# Designing a nanobody against a GIY-YIG nuclease superfamily protein

The target is a GIY-YIG nuclease superfamily protein from Bacteroidota.

Target sequence: MFTVYILYSHKFNQIYIGYTSDLPNRFLSHNELATKGHTIKYRPWVIAYTEEYQSKTEAIKRENYLKSTQGRKFARDIIQEKFDSPDG

Starting nanobody, numbered sequentially rather than by an antibody scheme: QVQLQESGGGLVQPGGSLRLSCAASGFTLSNYYMYWVRQAPEKGLEWVSTIRRKGGTKYYKDSVKGRFTVSRDNAKNTLYLQMNSLKPEDAAQYYCATDLIENGRVGAYRGQGTQVTVSS

Folding the sequences together gives this model.
Amino acid sequence: MFTVYILYSHKFNQIYIGYTSDLPNRFLSHNELATKGHTIKYRPWVIAYTEEYQSKTEAIKRENYLKSTQGRKFARDIIQEKFDSPDG
Amino acid sequence: QVQLQESGGGLVQPGGSLRLSCAASGFTLSNYYMYWVRQAPEKGLEWVSTIRRKGGTKYYKDSVKGRFTVSRDNAKNTLYLQMNSLKPEDAAQYYCATDLIENGRVGAYRGQGTQVTVSS
Repeated sequence: MFTVYILYSHKFNQIYIGYTSDLPNRFLSHNELATKGHTIKYRPWVIAYTEEYQSKTEAIKRENYLKSTQGRKFARDIIQEKFDSPDG
Repeated sequence: QVQLQESGGGLVQPGGSLRLSCAASGFTLSNYYMYWVRQAPEKGLEWVSTIRRKGGTKYYKDSVKGRFTVSRDNAKNTLYLQMNSLKPEDAAQYYCATDLIENGRVGAYRGQGTQVTVSS
């Protein structure tokens, strides 16, 4: 089971897109535990959206799409619908 | 059964103070970050503040920084928002919220809200 996820930082109006087989630990790493990496600069994060896949290959394909121009528009639309996004 | 219940809202004059509470049940609060959002008339949900699991790090929307203080009492499964120097633009329905993760699935939870009204 693989989860493709979108994180949102309200404070910095930033989006992060990834996938994982262990969403609880991966999210905790992004938001609290990790000491290196791009995402620590934009804490705090919330989980804006998730999708589940049985196949790692399908999860990677979806992640790549979400990182494209079209996919990032989809992500911003979800964030705007769920939250009052400053980017809107 | 997961529940969040906000309380402590009311009517205050500009410059007044209120303390909001958020009682959690059906899950262990100390395992999750918690955040406050608010909804004013004609607007969507607006993020106000976030607090990490142990309460050591707190984040605020710029417009409330220095006036609002988020805190948590994990032993009582309760989240708080102390609001000082309230302004008319702070008037809104206030919600506490979290994103629970169960078996790799995410559930977004928030309570019914508590109304904050600021008027002279």

Every structure and outcome here is predicted by computation, and none is measured.

## 1. R52L+G107N

What happens when the binder's Arg52 in CDR2 becomes leucine and Gly107 in CDR3 becomes asparagine? The predicted effect is strongly positive, and this variant becomes the running best.

Arg52 touches target Glu32 but also lies near target Arg43, another positive charge. Leucine keeps the contact without the charge, so relief of repulsion is a plausible explanation. The gain comes even though the backbone of binder Arg53 loses its hydrogen bond to Glu32. Position 107 has no lasting target contact before or after, but its neighbor Val106 now reaches target Tyr49, so either change could contribute.

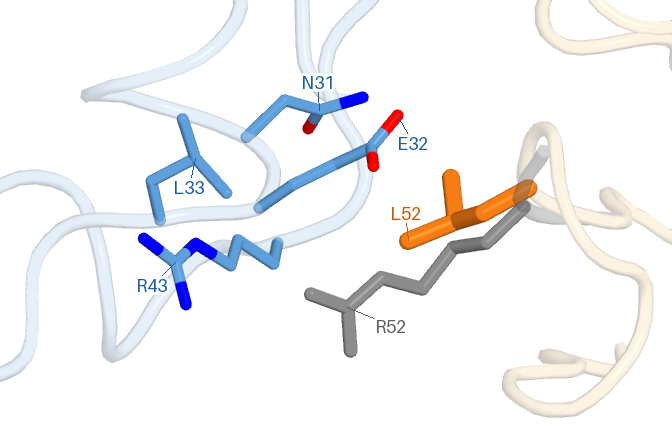
R52L near target Asn31, Glu32, Leu33 and Arg43, with the old side chain gray, the new one orange and target residues blue. In every panel, a dashed line is a polar contact in that particular model; some don't hold up in repeat predictions, and the text doesn't count them.

## 2. Y35F+I101L

How much do two conservative changes matter, Y35F in CDR1 and I101L in CDR3? The variant ranks far below the running best and is set aside.

Binder Tyr35 rests against target Val46, while Ile101 fits among target Leu23, Pro24 and Ile47. One change removes a hydroxyl, and the other moves a branch in the side chain. The variant cannot be placed reliably on the target, so its contacts cannot tell us which matters.

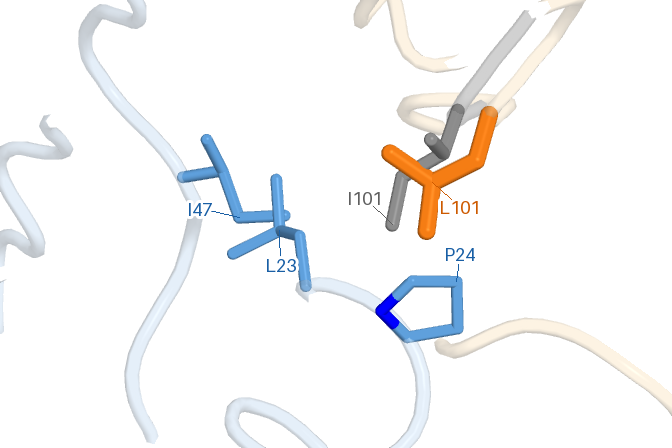
I101L beside target Leu23, Pro24 and Ile47.

## 3. Y33M+Y59M

What if methionine replaces both Tyr33 in CDR1 and Tyr59 in CDR2? The pair is predicted to be very damaging.

In the running best, Tyr33 lies against target Phe27 and Val46 and hydrogen-bonds to the backbone of target Ile47. Tyr59 covers target Arg43 and Pro44. No dependable arrangement emerges for the variant, perhaps because flexible methionine offers neither a flat ring nor a hydroxyl.

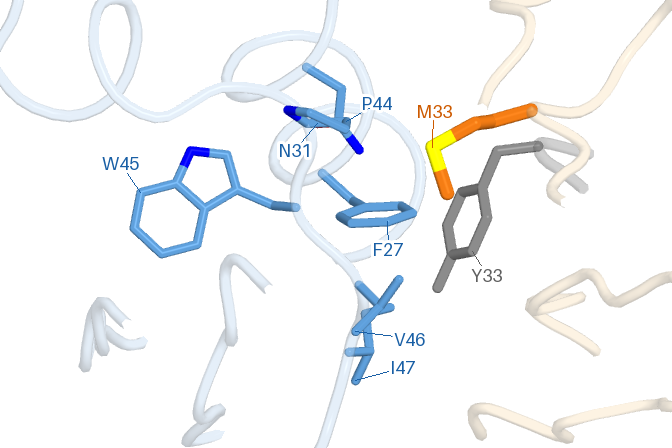
Y33M with target Phe27, Val46, Ile47 and nearby residues.

## 4. Y33D+R53A

Suppose Tyr33 becomes aspartate instead, and Arg53 in CDR2 becomes alanine: how does the binder fare? It is predicted to bind much more weakly than the running best.

Asp33 hydrogen-bonds to target Asn31, but gives up the tyrosine's contacts and brings a negative charge near target Glu32. Alanine only grazes that glutamate, where Arg53 forms a salt bridge and also touches target Leu28. Binder Lys54 gains contact with Glu32, while Val106 leaves target Tyr49. Trading attraction for repulsion probably compounds the lost packing.

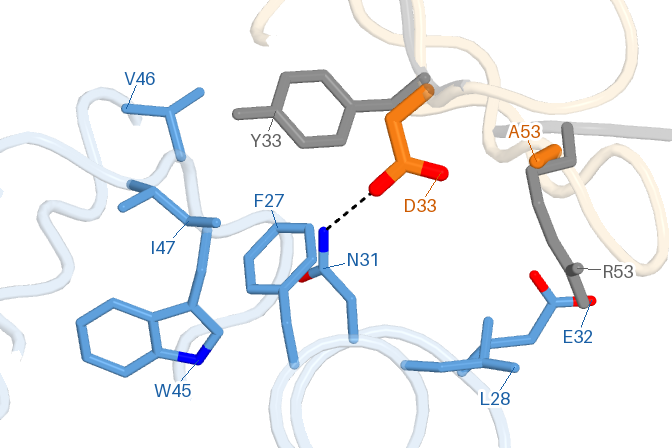
Y33D+R53A among target residues including Phe27, Leu28, Asn31 and Glu32.

## 5. Y35W+G104Y

What does extra aromatic bulk do, with tryptophan at 35 in CDR1 and tyrosine at 104 in CDR3? It is predicted to destabilize the complex greatly.

Binder Tyr35 already meets target Val46, and Gly104 skims target Thr3, Thr50 and Glu52. There may be too little room for the new rings, or the loop may need glycine's flexibility. The variant's placement is too uncertain to decide.

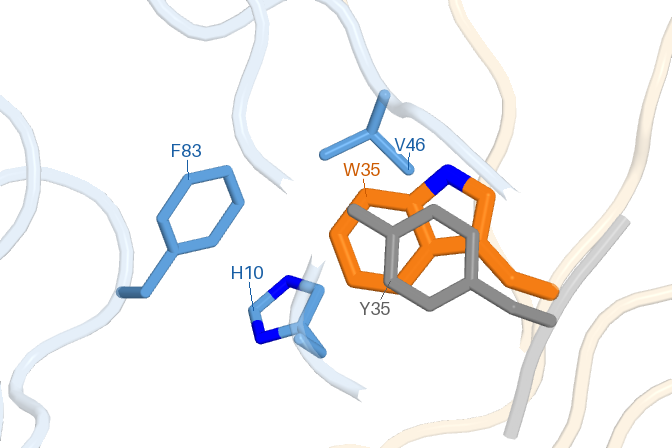
Y35W near target His10, Val46 and Phe83.

## 6. N103G+A108S

Within CDR3, what follows from turning Asn103 into glycine and Ala108 into serine? The pair is predicted to be advantageous and joins R52L+G107N in the running best.

Ala108 only brushes target Lys82, whereas serine's hydroxyl can accept a hydrogen bond from the lysine, and that bond appears. Position 103 stays in marginal contact with target Glu52. The new bond is the visible explanation, though glycine may also help the loop settle.

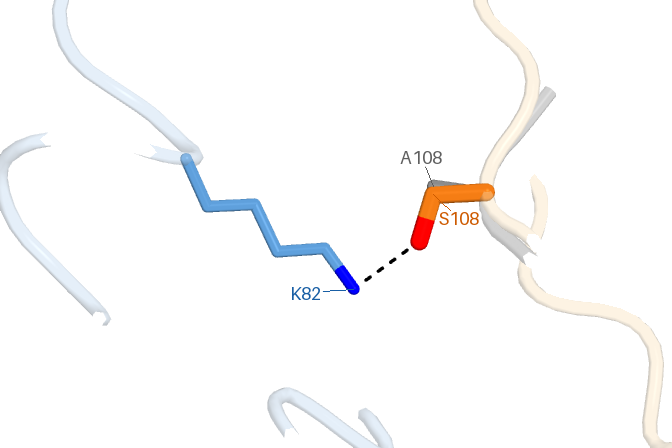
A108S beside target Lys82.

## 7. Y33W+Y59T

How does a larger ring at 33 in CDR1 combine with a small threonine at 59 in CDR2? This variant ranks far lower than the new running best.

The binder adopts a different orientation. Trp33 meets target Tyr49 and Ile78 instead of Phe27 and Val46. Thr59 leaves target Arg43 and Pro44 to hydrogen-bond with target Arg62 and touch Phe74. Such a move suggests that one or both tyrosines help fix where the nanobody sits.

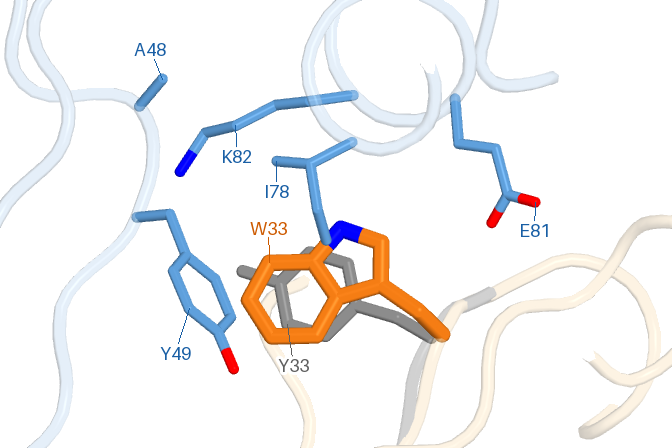
Y33W near target Tyr49, Ile78 and Lys82, with the old binder laid onto the new pose.

## 8. Y33S+T50L

What about serine for Tyr33 in CDR1, together with leucine for Thr50 in CDR2? The predicted effect is strongly negative.

Serine keeps a hydroxyl, but is probably too short to reach the backbone of target Ile47, and it has no ring to lay against Phe27. Leucine adds bulk where binder Thr50 meets target Pro44. With no trustworthy model of this complex, the two effects remain conjecture.

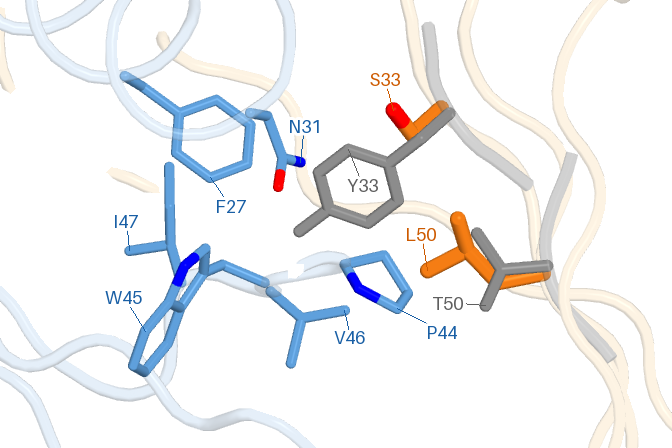
Y33S+T50L with target Phe27, Asn31 and Pro44 through Ile47.

## 9. Y35F+V106L

What results when Y35F in CDR1 accompanies a slightly longer side chain in CDR3, leucine for Val106? Predicted binding is much weaker.

Leu106 retains valine's partners, target Ile47, Tyr49 and Thr50, but the binder shifts. Phe35 no longer holds target Val46, and binder Ile101 loses target Pro24. The longer side chain may nudge the binder out of place, or the missing hydroxyl may matter in its own right.

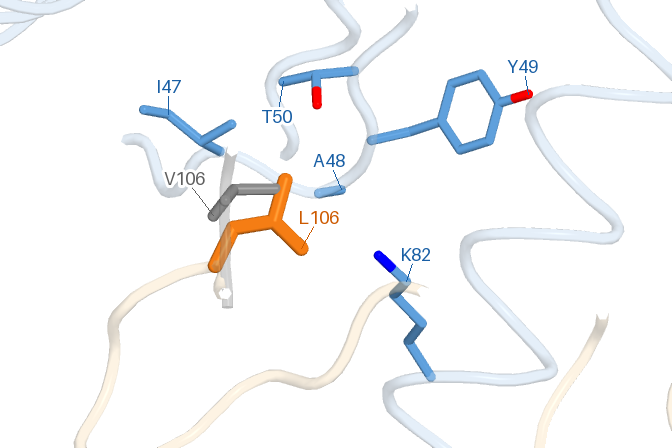
V106L against target Ile47 through Thr50 and Lys82.

## 10. T50N+R105H

Does it matter if Thr50 in CDR2 becomes asparagine and Arg105 in CDR3 becomes histidine? The changes are predicted to be tolerated: the variant ranks about level with the running best, which stays in place.

Asn50 preserves the contact with target Pro44. His105 gives up arginine's salt bridge to target Glu52, binder Val106 loses target Tyr49, and binder Lys65 comes near the like charge of target Lys11. The contacts do not explain why this costs so little. The salt bridge may be dispensable, or asparagine may compensate.

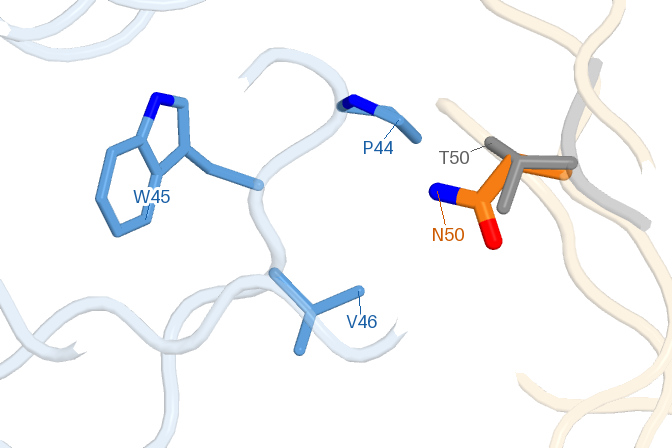
T50N beside target Pro44, Trp45 and Val46.

## 11. Y33L+V106G

Where does the design land with leucine at 33 in CDR1 and glycine at 106 in CDR3? It ranks far below the running best.

The nanobody docks differently, with Leu33 against target Tyr49, away from the tyrosine's usual partners. Gly106 hardly reaches target Ile47, whereas valine spans Ile47, Tyr49 and Thr50. Trimming two hydrophobic side chains at once probably leaves too little to hold the original orientation.

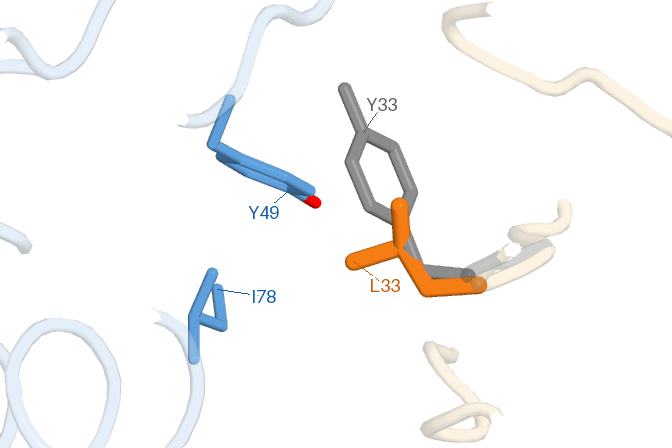
Y33L near target Tyr49 and Ile78, with the old binder superimposed on the new pose.

## 12. Y33L+G104N

And if Y33L comes with asparagine for Gly104 in CDR3, leaving Val106 intact? This combination is predicted to be severely damaging too.

The binder slides, bringing Leu33 to target Tyr49 and Ile78 and Asn104 to target Phe27. Val106 loses Tyr49, and the backbone of binder Tyr60 loses a hydrogen bond to target Lys11. Suspicion falls on the shared Y33L, although replacing a loop glycine could carry its own cost.

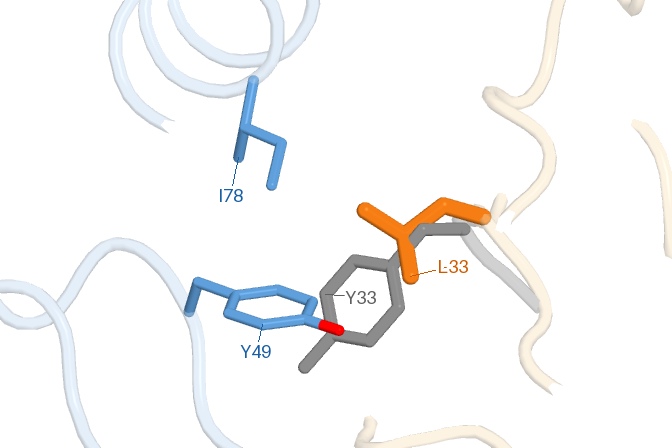
Y33L with target Tyr49 and Ile78, the old binder overlaid on this variant's pose.

## 13. L52Y+R105S

What is the balance when Leu52 in CDR2 grows to tyrosine and Arg105 in CDR3 shrinks to serine? The predicted effect is negative.

Tyr52 keeps the contact with target Glu32, adds target Asn31 and Pro44, and hydrogen-bonds to the side chain and backbone of Asn31. Meanwhile, Ser105 cannot form the salt bridge to target Glu52, and binder Val106 loses target Tyr49. Since those same losses are tolerated in T50N+R105H, the tyrosine may be less helpful than its contacts suggest.

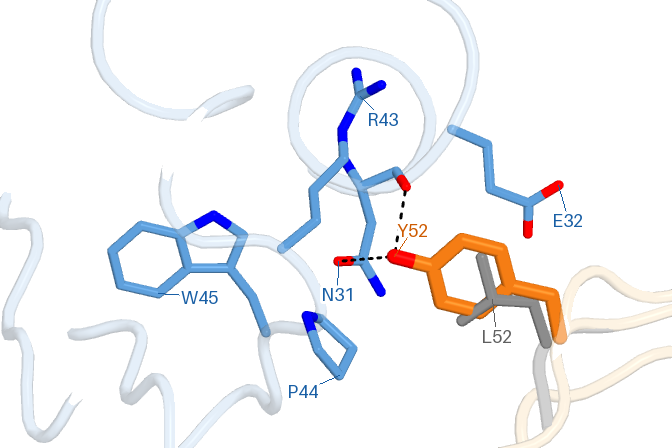
L52Y among target Asn31, Glu32, Arg43, Pro44 and Trp45.

## 14. Y59W+V106T

How does the complex respond to tryptophan at 59 in CDR2 and threonine at 106 in CDR3? The changes are predicted to destabilize it.

Trp59 keeps target Arg43 and Pro44, reaches target Lys11 and hydrogen-bonds to the Arg43 backbone, though binder Tyr60 loses its bond to Lys11. Thr106 hydrogen-bonds through its backbone to target Thr50, but of valine's packing partners it retains only Ile47. Threonine resembles valine with a hydroxyl in place of a methyl, which may suit this largely nonpolar patch less well.

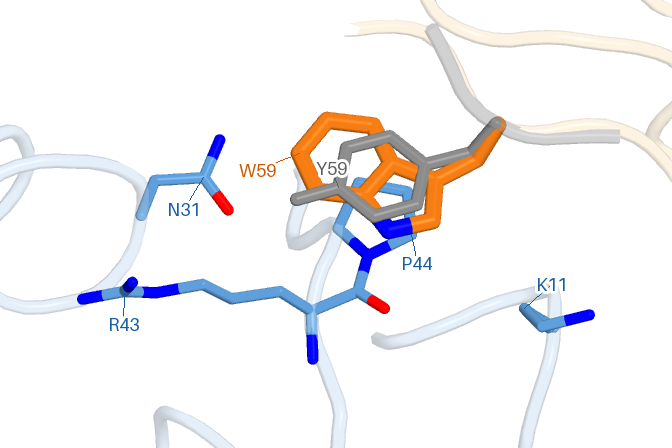
Y59W with target Lys11, Asn31, Arg43 and Pro44.

## 15. T50Y+L52K

What comes of two changes within CDR2, tyrosine for Thr50 and lysine for Leu52? The variant is predicted to bind more weakly than the running best.

Tyr50 extends from target Pro44 to Val46 and hydrogen-bonds to target Asn31 and the Trp45 backbone. Lys52 still touches target Glu32 and bonds to the Asn31 backbone. These added contacts do not account for the result. One possibility is that lysine restores an unfavorable positive charge in the region of target Arg43.

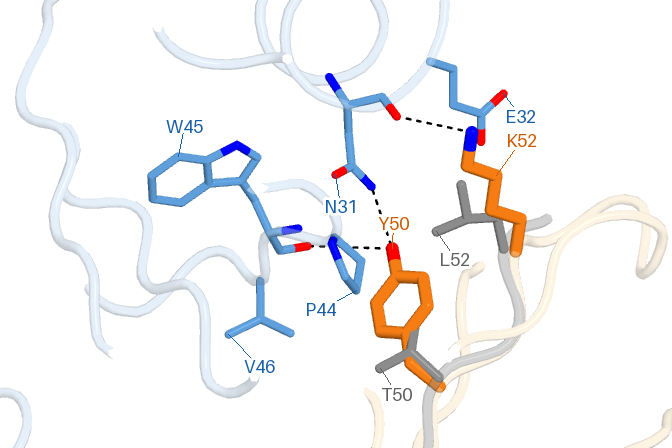
T50Y+L52K near target Asn31, Glu32 and Pro44 through Val46.

## 16. Y33L+S108N

What if Y33L in CDR1 is paired with asparagine for Ser108 in CDR3? The variant ranks much lower.

Asn108 keeps the hydrogen bond to target Lys82 and also lies against it, but binder Asp99 loses its salt bridge to that lysine. Leu33 touches target Phe27 without reaching Val46 or bonding to the Ile47 backbone. In the framework, Leu45 parts from target Phe83 and Tyr60 from target Lys11. Even at the usual site, leucine appears to do only part of tyrosine's job.

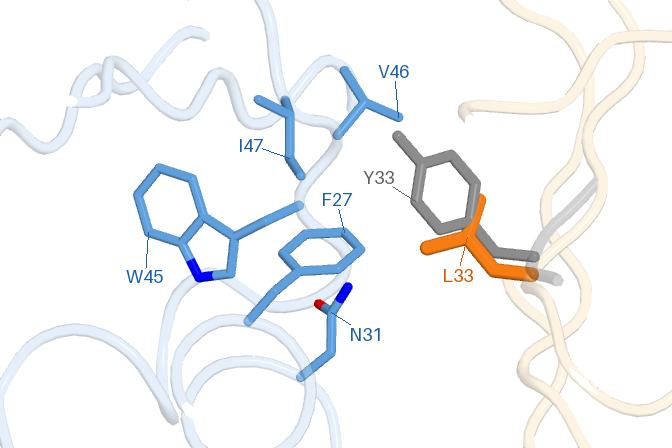
Y33L beside target Phe27, Asn31 and Trp45 through Ile47.

## 17. R105M+V106F

How does a more hydrophobic CDR3 behave, with methionine at 105 and phenylalanine at 106? It is predicted to destabilize the complex severely.

Phe106 adds target Ala48 to valine's contacts, while Met105 loses the salt bridge to target Glu52 and finds no regular partner. The binder shifts, separating its Leu45 from target Phe83 and breaking both the Arg53 salt bridge to target Glu32 and the Tyr60 bond to target Lys11. The large ring may act as a wedge, gaining contact locally at a cost elsewhere.

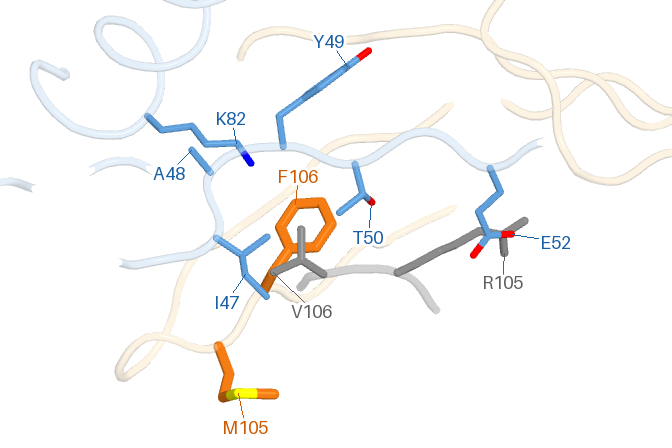
R105M+V106F with target Ile47 through Thr50, Glu52 and Lys82.

## 18. I101T+S108R

What about a more polar CDR3, with threonine at 101 and arginine at 108? The pair is predicted to be highly damaging.

Threonine offers less nonpolar surface than Ile101 to target Leu23, Pro24 and Ile47. Arginine puts a positive charge where Ser108 hydrogen-bonds to the positive target Lys82. Either could be costly, but the prediction settles on no convincing arrangement in which to check.

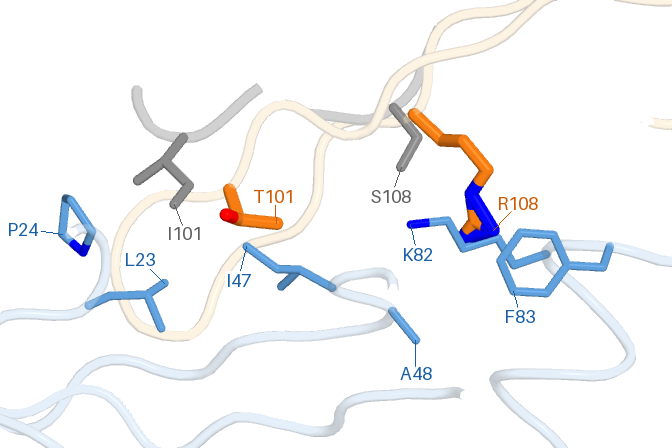
I101T+S108R near target Leu23, Pro24, Ile47 and Lys82, with the variant laid onto the earlier design's pose.

## 19. Y35F+L52Y

What happens when Y35F in CDR1 meets L52Y in CDR2? The variant ranks far lower than the running best, and neither change is kept.

Phe35 still touches target Val46, and Tyr52 again hydrogen-bonds to target Asn31 while contacting Glu32 and Pro44. However, binder Arg53 loses its packing against Glu32, and Val106 loses target Tyr49. Tyr52 may crowd its neighbor, and the Tyr35 hydroxyl may have a role these contacts do not reveal.

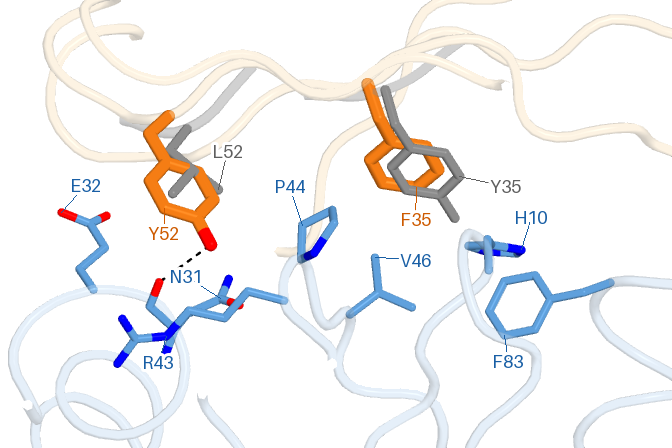
Y35F+L52Y among target residues including Asn31, Glu32, Pro44 and Val46.

## What this target wants from a binder

The best design overall is variant 6, which carries R52L+N103G+G107N+A108S. It ranks far higher than the starting nanobody, and its interface is predicted with confidence.

Final sequence: QVQLQESGGGLVQPGGSLRLSCAASGFTLSNYYMYWVRQAPEKGLEWVSTILRKGGTKYYKDSVKGRFTVSRDNAKNTLYLQMNSLKPEDAAQYYCATDLIEGGRVNSYRGQGTQVTVSS

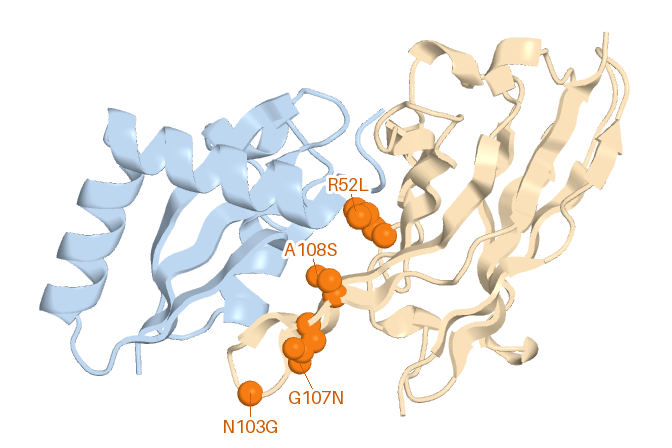
The final complex, with the target pale blue, the binder pale orange and side chains that differ from the start shown as orange spheres.

Because every variant carries two changes, preferences at single positions are inferences. The predictions most consistently favor tyrosine at binder position 33, whose ring meets target Phe27 and Val46 and whose hydroxyl reaches the Ile47 backbone. Every variant replacing it ranks far lower, as does every variant replacing binder Tyr35. They also favor compact, branched hydrophobic side chains in CDR3: Ile101 against target Leu23, Pro24 and Ile47, and Val106 along the target strand bearing Ile47, Tyr49 and Thr50. Binder Tyr59 provides a further aromatic surface over target Arg43 and Pro44.

Around this core, the predictions favor an uncharged, medium-sized leucine at 52, Arg53 paired with target Glu32, and Asp99 and a small polar Ser108 at target Lys82. The framework takes part as well, with Leu45 at target Phe83 and Trp47, Tyr60 and Asp62 around target Lys11. Binder positions 50 and 105 show some latitude, accepting asparagine and histidine together.

The predictions argue against positive charge at binder positions 52 or 108, negative charge at 33, and altering the size or polarity of the core side chains. They also discourage adding bulk just to gain contacts, since larger residues here often make new local interactions while established ones disappear elsewhere.